# Reading an antibody interface with YabP, mutation by mutation

The target is the Clostridium sporulation protein YabP: MEENITRSEKSELKLEDRRVLTVTGVLEVINFDEEKINLNTILGALQILGECLKINKIDVKDGNVSISGKIKALNYKTHQKKKRKKLSIFKRLQKRD

The starting binder is an antibody Fv: VH: EVQLVESGGGLVQPKGSLKLSCAASGFTFSDYFFNWVRQAPGKGLEWVARIFMFSGRYVTYYADSVKDRFTISRDDSQSMLYLQMNNLKTEDTAMYYCVRSSGDYWGQGTSVTVSS VL: DIQMTQSPASLSASVGETVTITCRASGNLYWVLAWFQQKQGKSPQLLVYNDNYFTDGVPSRFSGSGSGTQYSLKINSLQPEDFGSYYCQHENSFSWTFGGGTKLEIK

A model of the two together, with the target as the first chain:
């Protein structure tokens, strides 16, 4: 119940040189292309805008997403409901390569 | 000026094969993701396939209606997107569009007719 | 899978009227709804992306609204160049789903 969702969970953003972004606490990759990446996180939906954006990898266990490209904006919608799903799809994509 | 030009459509018999091409110009092709979308005569739009970058590699995904019969591919050195269509069915009859990214540019389409 | 139900399927209206096209999703959406316009004999064109962002050159008489499961595209003071078909579209991480379309005829 509510104890499970509040314990030890954090969502952090680490942005290096506006070229590499690591996001933790990711629940879902909503959609993406080379100019936008929309994520569902435990803190709400997060929109990442930029150029030549790529998702480098996802750590399914911790919900960590690594992104590269020219980062132009980061926008949260704090009213979005949190969900835990769909990251396991990307685990298979990464391992096959 | 961004341009996408499809080619390779035509008349083909059921169970036949056809390869569509999309020539791109006016932008750095390797920086973009692509889709194929089709439209049967007098009908709505139907997404067919997508090719995108994930973890340093191109990954493909397909609508259930074409899975295992169609293959999307690309050649970045030639700025070309392809759709290999195998085991064609009459319901594959449509105009096929090459689509950049989330739909910001569309080609003029190439027509495919599957008929006995 | 999220299903998209678009209404009406067809609509006739006069120049100067205001029309509304509705798209209903079977589940909640975020920044994943787009609207496309397709004029007779032409390729579709993107009007609205990420719910409410309009592409360059779209007249101000077009407006989008909605959230969650229901979205609308409104065209105020309809002009002759606005006729054609309109499609809503849901973009998921791997796939697209289009609504059935609305054919807008101006008379």
């Amino acid at each position: 119940m509510e104890e499970n969702i509040t314990r030890s969970e954090k969502s952090e953003l680490k942005l290096e040189d506006r070229r590499v972004l690591t996001v933790t606490g990711v629940l879902e990759v909503i959609n993406f292309d080379e100019e936008k990446i929309n994520l569902n996180t435990i803190l709400g939906a997060l929109q990442i805008l930029g150029e030549c954006l790529k998702i480098n990898k996802i750590d399914v266990k911790d919900g960590n997403v690594s992104i590269s490209g020219k980062i132009k904006a980061l926008n949260y919608k704090t009213h979005q409901k949190k969900k835990r799903k769909k990251l396991s799809i990307f685990k298979r994509l990464q391992k096959r390569d | 000026e961004v341009q996408l030009v499809e080619s390779g459509g035509g008349l083909v018999q059921p169970k036949g094969s056809l390869k569509l091409s999309c020539a791109a110009s006016g932008f750095t092709f390797s920086d973009y993701f692509f889709n194929w979308v089709r439209q049967a005569p007098g009908k709505g739009l139907e997404w067919v396939a997508r090719i995108f970058m994930f973890s340093g590699r191109y990954v493909t995904y397909y609508a259930d209606s074409v899975k295992d019969r169609f293959t999307i591919s690309r050649d970045d050195s030639q700025s070309m997107l392809y759709l290999q269509m195998n085991n064609l069915k009459t319901e594959d009859t449509a105009m096929y569009y090459c689509v950049r990214s989330s739909g910001d540019y569309w080609g003029q389409g190439t027509s495919v007719t599957v008929s006995s | 899978d999220i299903q998209m139900t678009q209404s009406p399927a067809s609509l006739s209206a006069s120049v100067g009227e205001t029309v509304t096209i509705t798209c209903r999703a079977s589940g909640n959406l975020y920044w994943v709804l787009a609207w496309f316009q397709q004029k007779q004999g032409k390729s579709p064109q993107l009007l609205v992306y990420n719910d409410n962002y309009f592409t360059d050159g779209v007249p101000s008489r077009f407006s989008g609204s909605g959230s969650g499961t229901q979205y609308s595209l409104k065209i105020n003071s309809l002009q002759p160049e606005d006729f054609g078909s309109y499609y809503c579209q849901h973009e998921n991480s791997f796939s697209w789903t289009f609504g059935g379309g609305t054919k807008l005829e101006i008379k």

The site centers on YabP's strands, where hydrophobic Phe32 lies beside the charged run of Asp33, Glu34, Glu35 and Lys36. A target helix adds Ile89, Phe90 and Leu93. Numbering is sequential along each chain, rather than by an antibody scheme.

Every structure and outcome here is computed by a model, not measured. Each design is built on the best so far, the working design, and compared with it.

## The strands and the acidic loop

Heavy-chain R50Q/light-chain W31L sends predicted affinity sharply down. Heavy-chain Arg50 normally hydrogen-bonds to the backbone of target Phe32, while light-chain Trp31 spreads across target Asn38, Ala45, Leu46, Gln47 and Lys77. The smaller replacements may fall short of these partners, but the model cannot place the variant reliably, and neither mutation can be singled out.

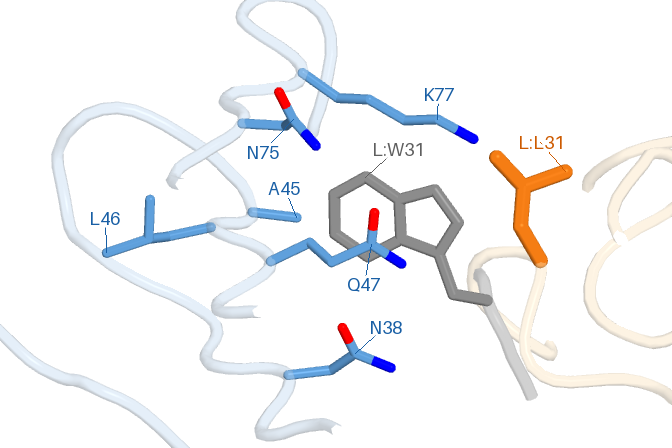
Light-chain W31L, overlaid on the earlier pose near target Asn38, Gln47 and Lys77, with the old side chain gray, the new one orange and target residues blue. In every panel, a dashed line is a polar contact in that particular model; the text counts only contacts that most of the models share.

Heavy-chain S101I/light-chain D51W appears to make little difference to predicted binding. The isoleucine trades serine's hydrogen bond to target Glu34 for packing against Asp33, and the tryptophan rests on target Lys77, which aspartate only grazed. Heavy-chain Ser102 also loses its hydrogen bonds to the target. Gains and losses may cancel, and the pair is not kept.

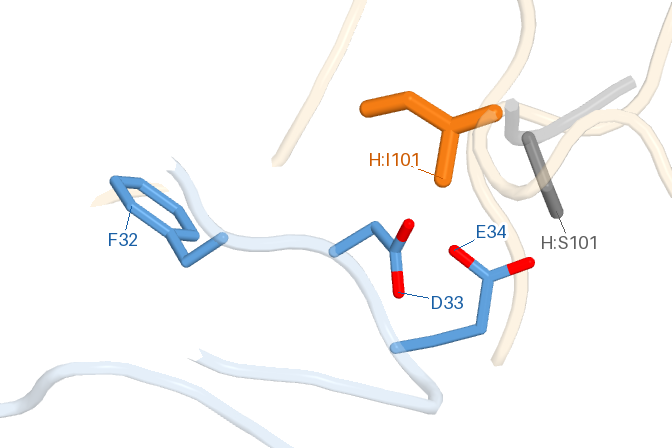
Heavy-chain S101I beside target Phe32, Asp33 and Glu34.

With heavy-chain Y32N, the antibody is predicted to bind more weakly than the working design. The tyrosine lies against target Glu34, and asparagine probably offers too little surface to replace it, though the variant's pose is uncertain.

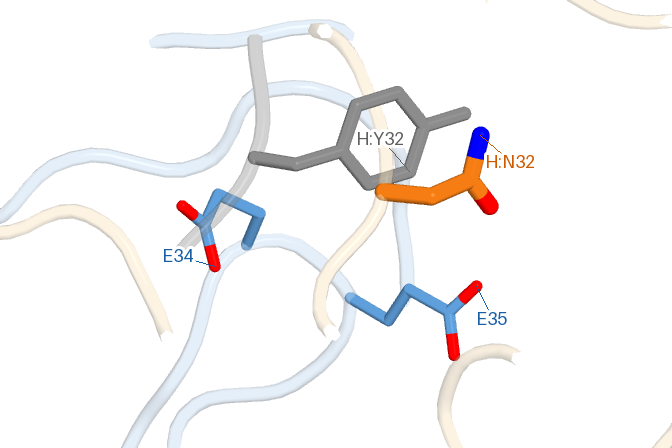
Heavy-chain Y32N near target Glu34 and Glu35.

## The helix and the strand face

The heavy-chain R57E/light-chain F94N variant seems, in the model, to bind far less strongly. The arginine contacts target Asp97, which glutamate might repel. The phenylalanine sits on target Ile89, Phe90 and Leu93, an oily patch ill suited to asparagine. No dependable pose emerges to test either explanation.

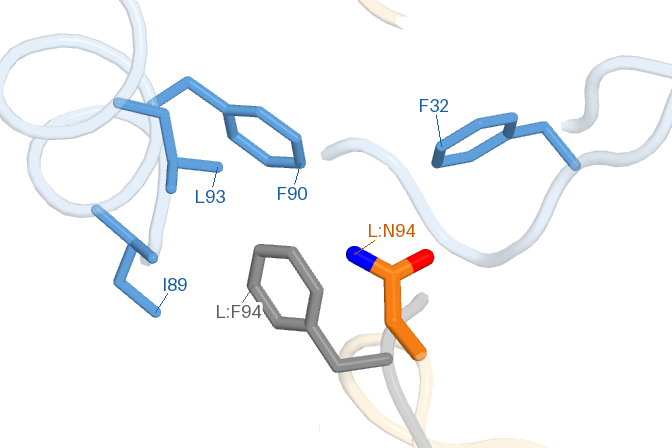
Light-chain F94N, overlaid on the earlier pose, with target Phe32, Ile89, Phe90 and Leu93.

Per the model, light-chain W31K probably impairs recognition severely. Where the lysine would settle is unclear, but a flexible, charged chain seems a poor substitute for a broad ring lying across the target's strands, especially beside target Lys77.

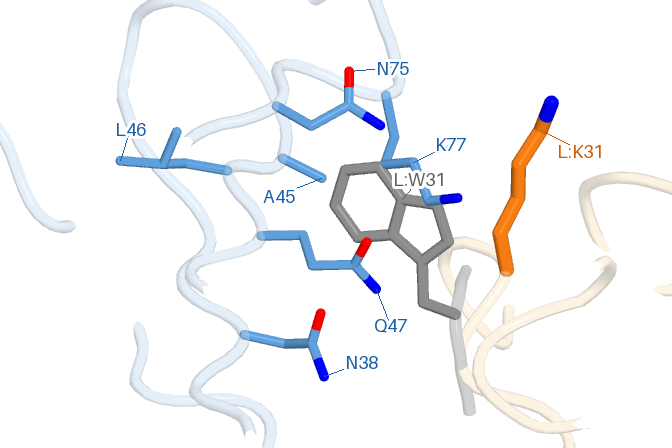
Light-chain W31K with target Asn38, Ala45, Gln47 and Lys77.

Heavy-chain S102E brings a steep fall in predicted affinity. The serine hydrogen-bonds to target Asp33 and Lys36. The variant has no reliable pose, but glutamate plausibly brings too much bulk and negative charge next to Asp33.

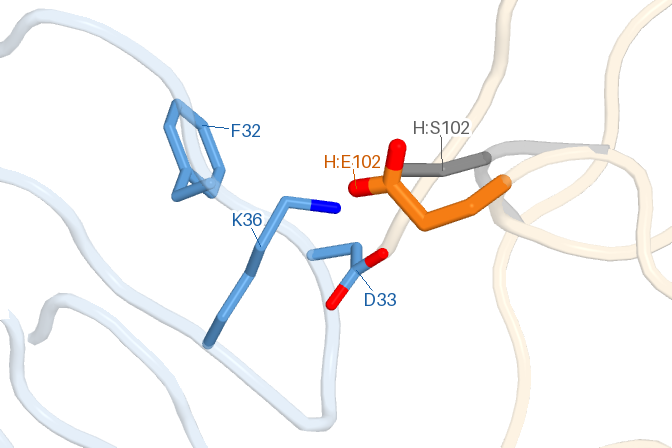
Heavy-chain S102E, overlaid on the earlier pose, near target Phe32, Asp33 and Lys36.

Heavy-chain Y32F/F54L appears roughly neutral for modelled binding. The new phenylalanine still lies against target Glu34, suggesting that tyrosine's hydroxyl is dispensable. As the pose shifts, the leucine keeps target Ile55 and Ile58 and picks up Phe32, but gives up the old ring's contacts with Phe90, Leu93 and Gln94. The starting antibody remains the working design.

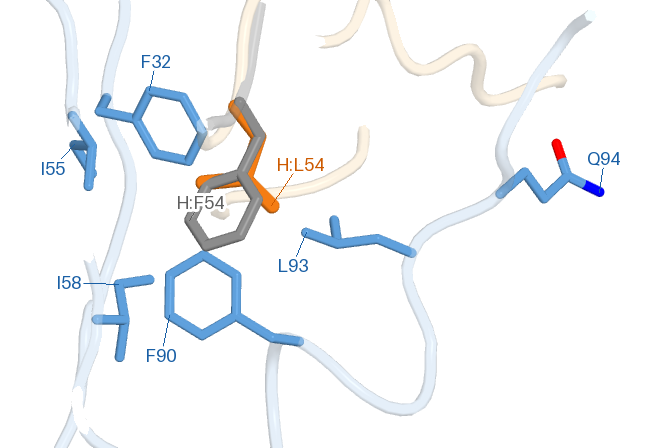
Heavy-chain F54L among target Phe32, Ile55, Ile58 and Phe90.

## Around target Cys52, Ile30 and Gln47

Next comes heavy-chain D31M/light-chain N92S, which is predicted to bind far more strongly and becomes the working design. Methionine touches target Cys52 as aspartate did, perhaps as a better match for that fairly nonpolar residue. Serine, like asparagine before it, only brushes target Ile30 and Asn31. Nearby, light-chain Trp31 gains a backbone hydrogen bond to target Asn31, and light-chain Ser93 meets target Phe32. These modest changes do not fully explain the gain or show which mutation supplies it.

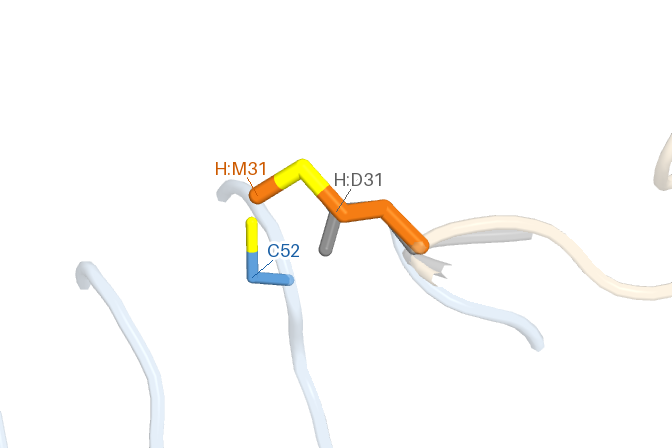
Heavy-chain D31M beside target Cys52.

The light-chain S93L variant seems to bind far less strongly in the prediction. The serine hydrogen-bonds to the target backbone at Val29 and pairs backbone to backbone with Ile30. Leucine lacks a hydroxyl and may crowd this close approach, although its placement is unresolved.

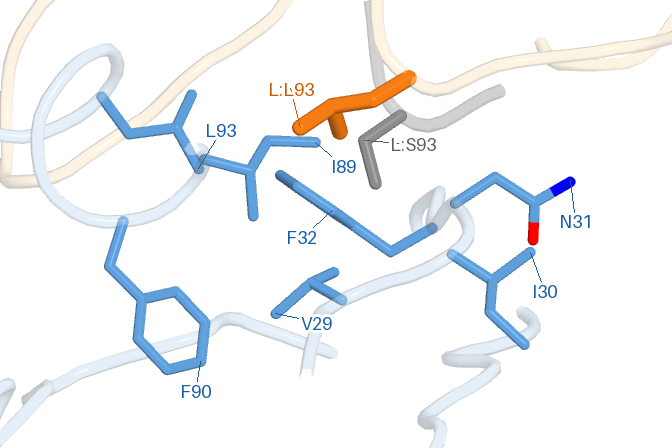
Light-chain S93L with target Val29, Ile30, Asn31 and Phe32.

According to the model, light-chain N50Q probably enhances recognition. Asparagine hardly reaches the target, whereas glutamine leans on target Lys36 and hydrogen-bonds to Asn38 and Gln47. One extra methylene apparently brings the same amide within range. The mutation joins the working design.

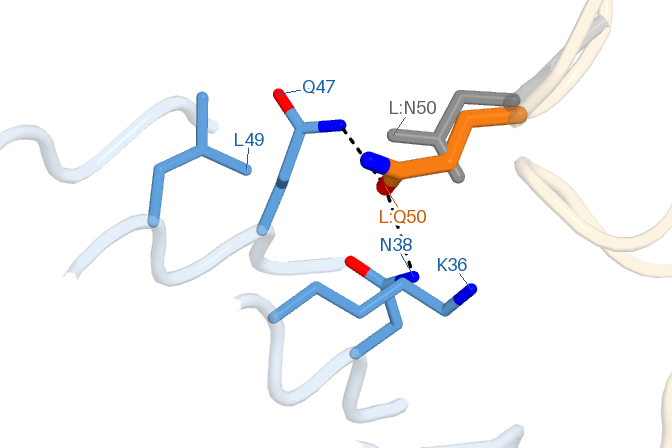
Light-chain N50Q with target Lys36, Asn38, Gln47 and Leu49.

## The strand edge and its charged neighbors

Light-chain E91Q/F94N pushes predicted affinity far down. Glutamine cannot preserve the glutamate's salt bridge to target Lys36, which may be part of the cost. The phenylalanine has no consistent target contact in this working design and the variant cannot be placed with confidence, so the share due to F94N is unclear.

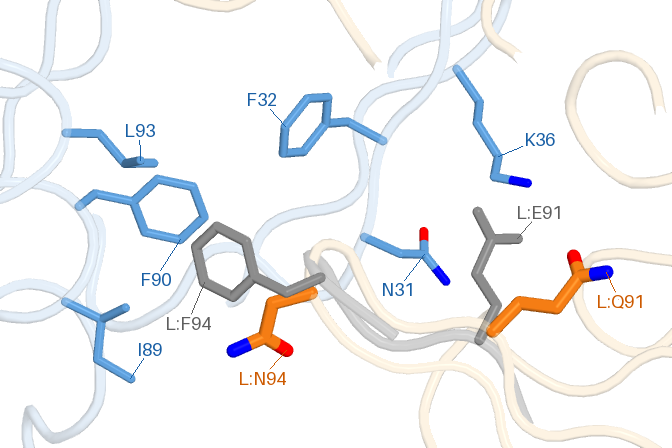
Light-chain E91Q/F94N, overlaid on the earlier pose, near target Asn31, Lys36 and Phe90.

Light-chain S93L, now in the presence of N50Q, appears highly detrimental to predicted binding. Leucine keeps the backbone pairing with target Ile30 and nestles against Val29, Asn31 and Phe32, but serine's additional hydrogen bonds to the Val29 and Ile30 backbone disappear. Extra packing seems not to repay that loss.

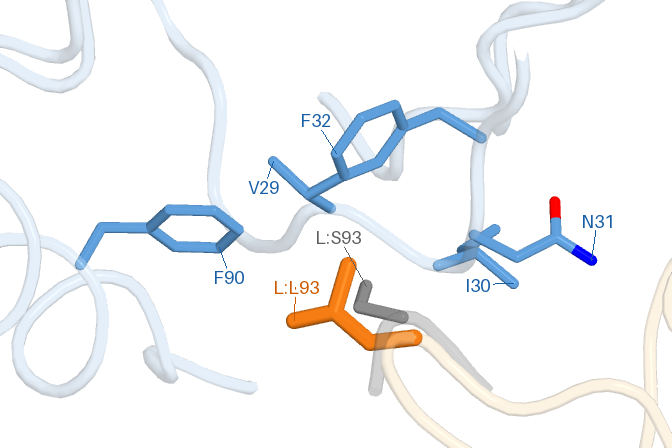
Light-chain S93L beside target Val29 through Phe32 and Phe90.

With heavy-chain S55A/D104K, the binder is expected to bind more strongly than the working design. Alanine retains the backbone pairing with target Ile55 while dropping a hydrogen bond to Asn56. Lysine replaces a like-charge encounter with target Glu35 by a salt bridge. That reversal is an appealing explanation, but neither mutation is tested alone. Both are carried forward.

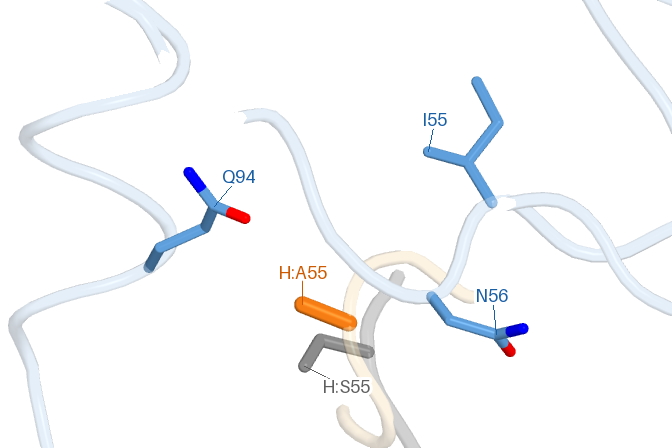
Heavy-chain S55A with target Ile55, Asn56 and Gln94.

## Either side of target Phe32

It seems from the model that light-chain Y53T/S93L binds much less strongly. Threonine loses the tyrosine's hydrogen bond to target Gln47, and leucine again forfeits serine's side-chain bonds. Heavy-chain Arg50 also releases the backbone of target Phe32, so the disturbance may spread across both chains.

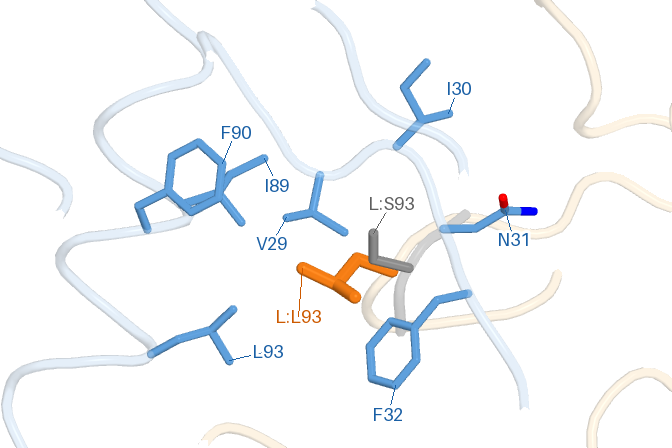
Light-chain S93L among target Val29, Ile30, Phe32 and Leu93.

Per the model, heavy-chain F33S/light-chain S93L probably impairs recognition. The heavy-chain ring covered target Phe32 and Asp33, while its replacement only skims Asp33 and Glu34. The leucine still lacks serine's side-chain bonds, and the pose shifts, parting heavy-chain Ala55 from its backbone partner, target Ile55.

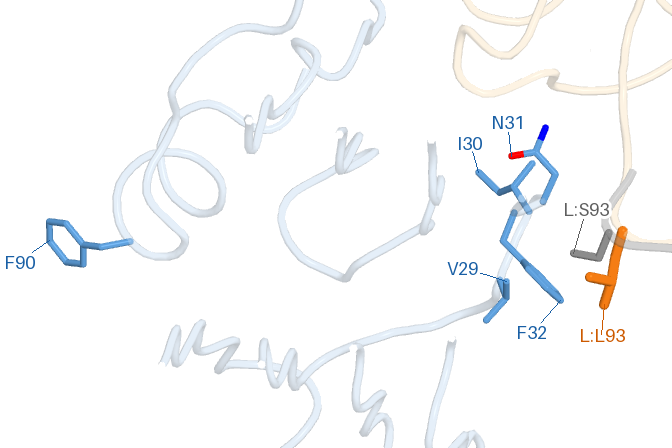
Light-chain S93L near target Val29, Ile30, Phe32 and Phe90.

Light-chain E91Q alone moves predicted affinity down. Glutamine keeps the backbone hydrogen bond to target Asn31 but loses the packing there and the salt bridge to Lys36. Those contacts apparently outweigh the cost of holding a negative charge near target Asp33.

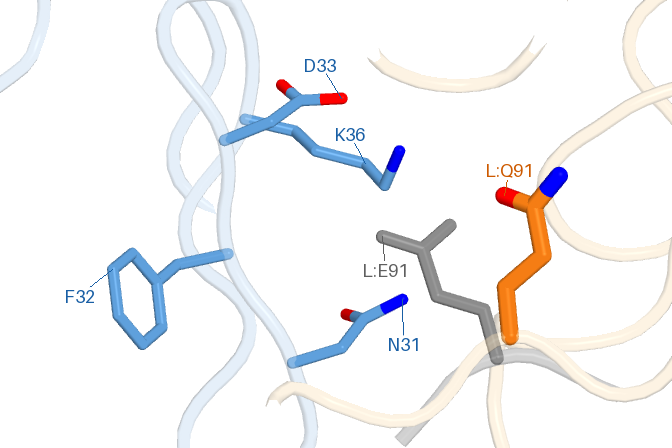
Light-chain E91Q with target Asn31, Asp33 and Lys36.

Heavy-chain F54L/light-chain E91Q appears very damaging to computed binding. The bridge to target Lys36 is again missing, and leucine holds target Ile55, Ile58 and Leu93 without reaching Phe90 or Gln94. Heavy-chain Arg50 and Ser102 lose hydrogen bonds too. Although tolerated alongside Y32F earlier, F54L seems to add to the loss here.

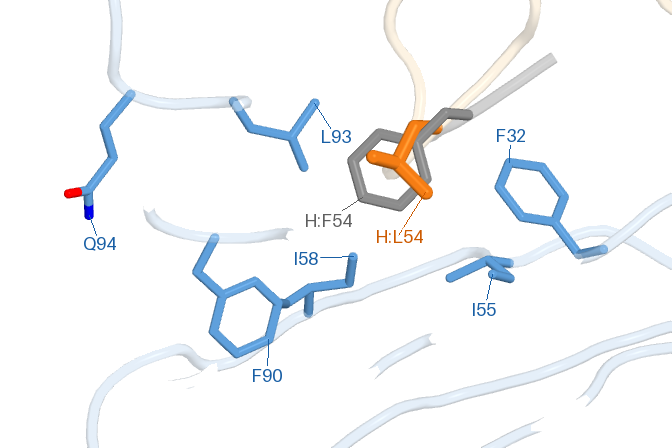
Heavy-chain F54L with target Ile55, Ile58, Phe90, Leu93 and Gln94.

The design carrying heavy-chain F33S/light-chain E91Q is predicted to bind far more weakly. Serine adds a hydrogen bond to target Glu34 but surrenders the ring's packing on Phe32 and Asp33, while glutamine gives up the bridge to target Lys36. Weakening neighboring contacts together may loosen the middle of the interface.

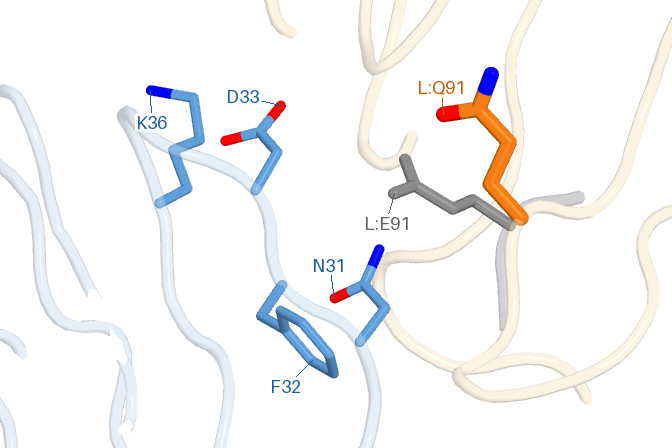
Light-chain E91Q beside target Asn31, Phe32, Asp33 and Lys36.

## The whole interface

The best design carries heavy-chain D31M/S55A/D104K and light-chain N50Q/N92S. Its interface is confidently modelled, and its predicted binding is far better than the starting antibody's.

Its sequence is: VH: EVQLVESGGGLVQPKGSLKLSCAASGFTFSMYFFNWVRQAPGKGLEWVARIFMFAGRYVTYYADSVKDRFTISRDDSQSMLYLQMNNLKTEDTAMYYCVRSSGKYWGQGTSVTVSS VL: DIQMTQSPASLSASVGETVTITCRASGNLYWVLAWFQQKQGKSPQLLVYQDNYFTDGVPSRFSGSGSGTQYSLKINSLQPEDFGSYYCQHESSFSWTFGGGTKLEIK

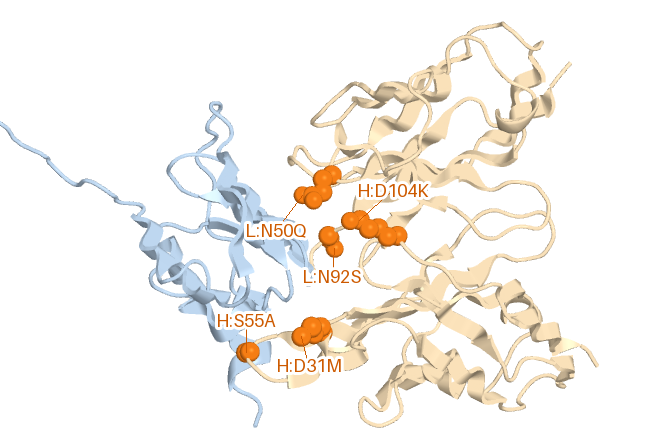
The final complex, with YabP pale blue, the antibody pale orange and side chains that differ from the start as orange spheres.

Against YabP, the predictions favor broad aromatic side chains, most clearly light-chain Trp31 across the strands and a ring at heavy-chain position 32 against target Glu34. Heavy-chain Phe33, Phe54, Arg50 and Arg57 and light-chain Phe94 also look worth keeping, though the evidence comes only from combined mutations.

Polar positions appear to need the right reach and charge: small serines at light-chain 93 and heavy-chain 102, the longer glutamine at light-chain 50, and glutamate at light-chain 91 facing target Lys36. Heavy-chain Met31 with light-chain Ser92 is favored as a pair, as is heavy-chain Ala55 with Lys104, the latter facing target Glu35.

The predictions argue against replacing the aromatic rings with polar side chains, adding an acid beside target Asp33, neutralizing the partner of target Lys36, or trading hydrogen bonds to the target's backbone for hydrophobic bulk.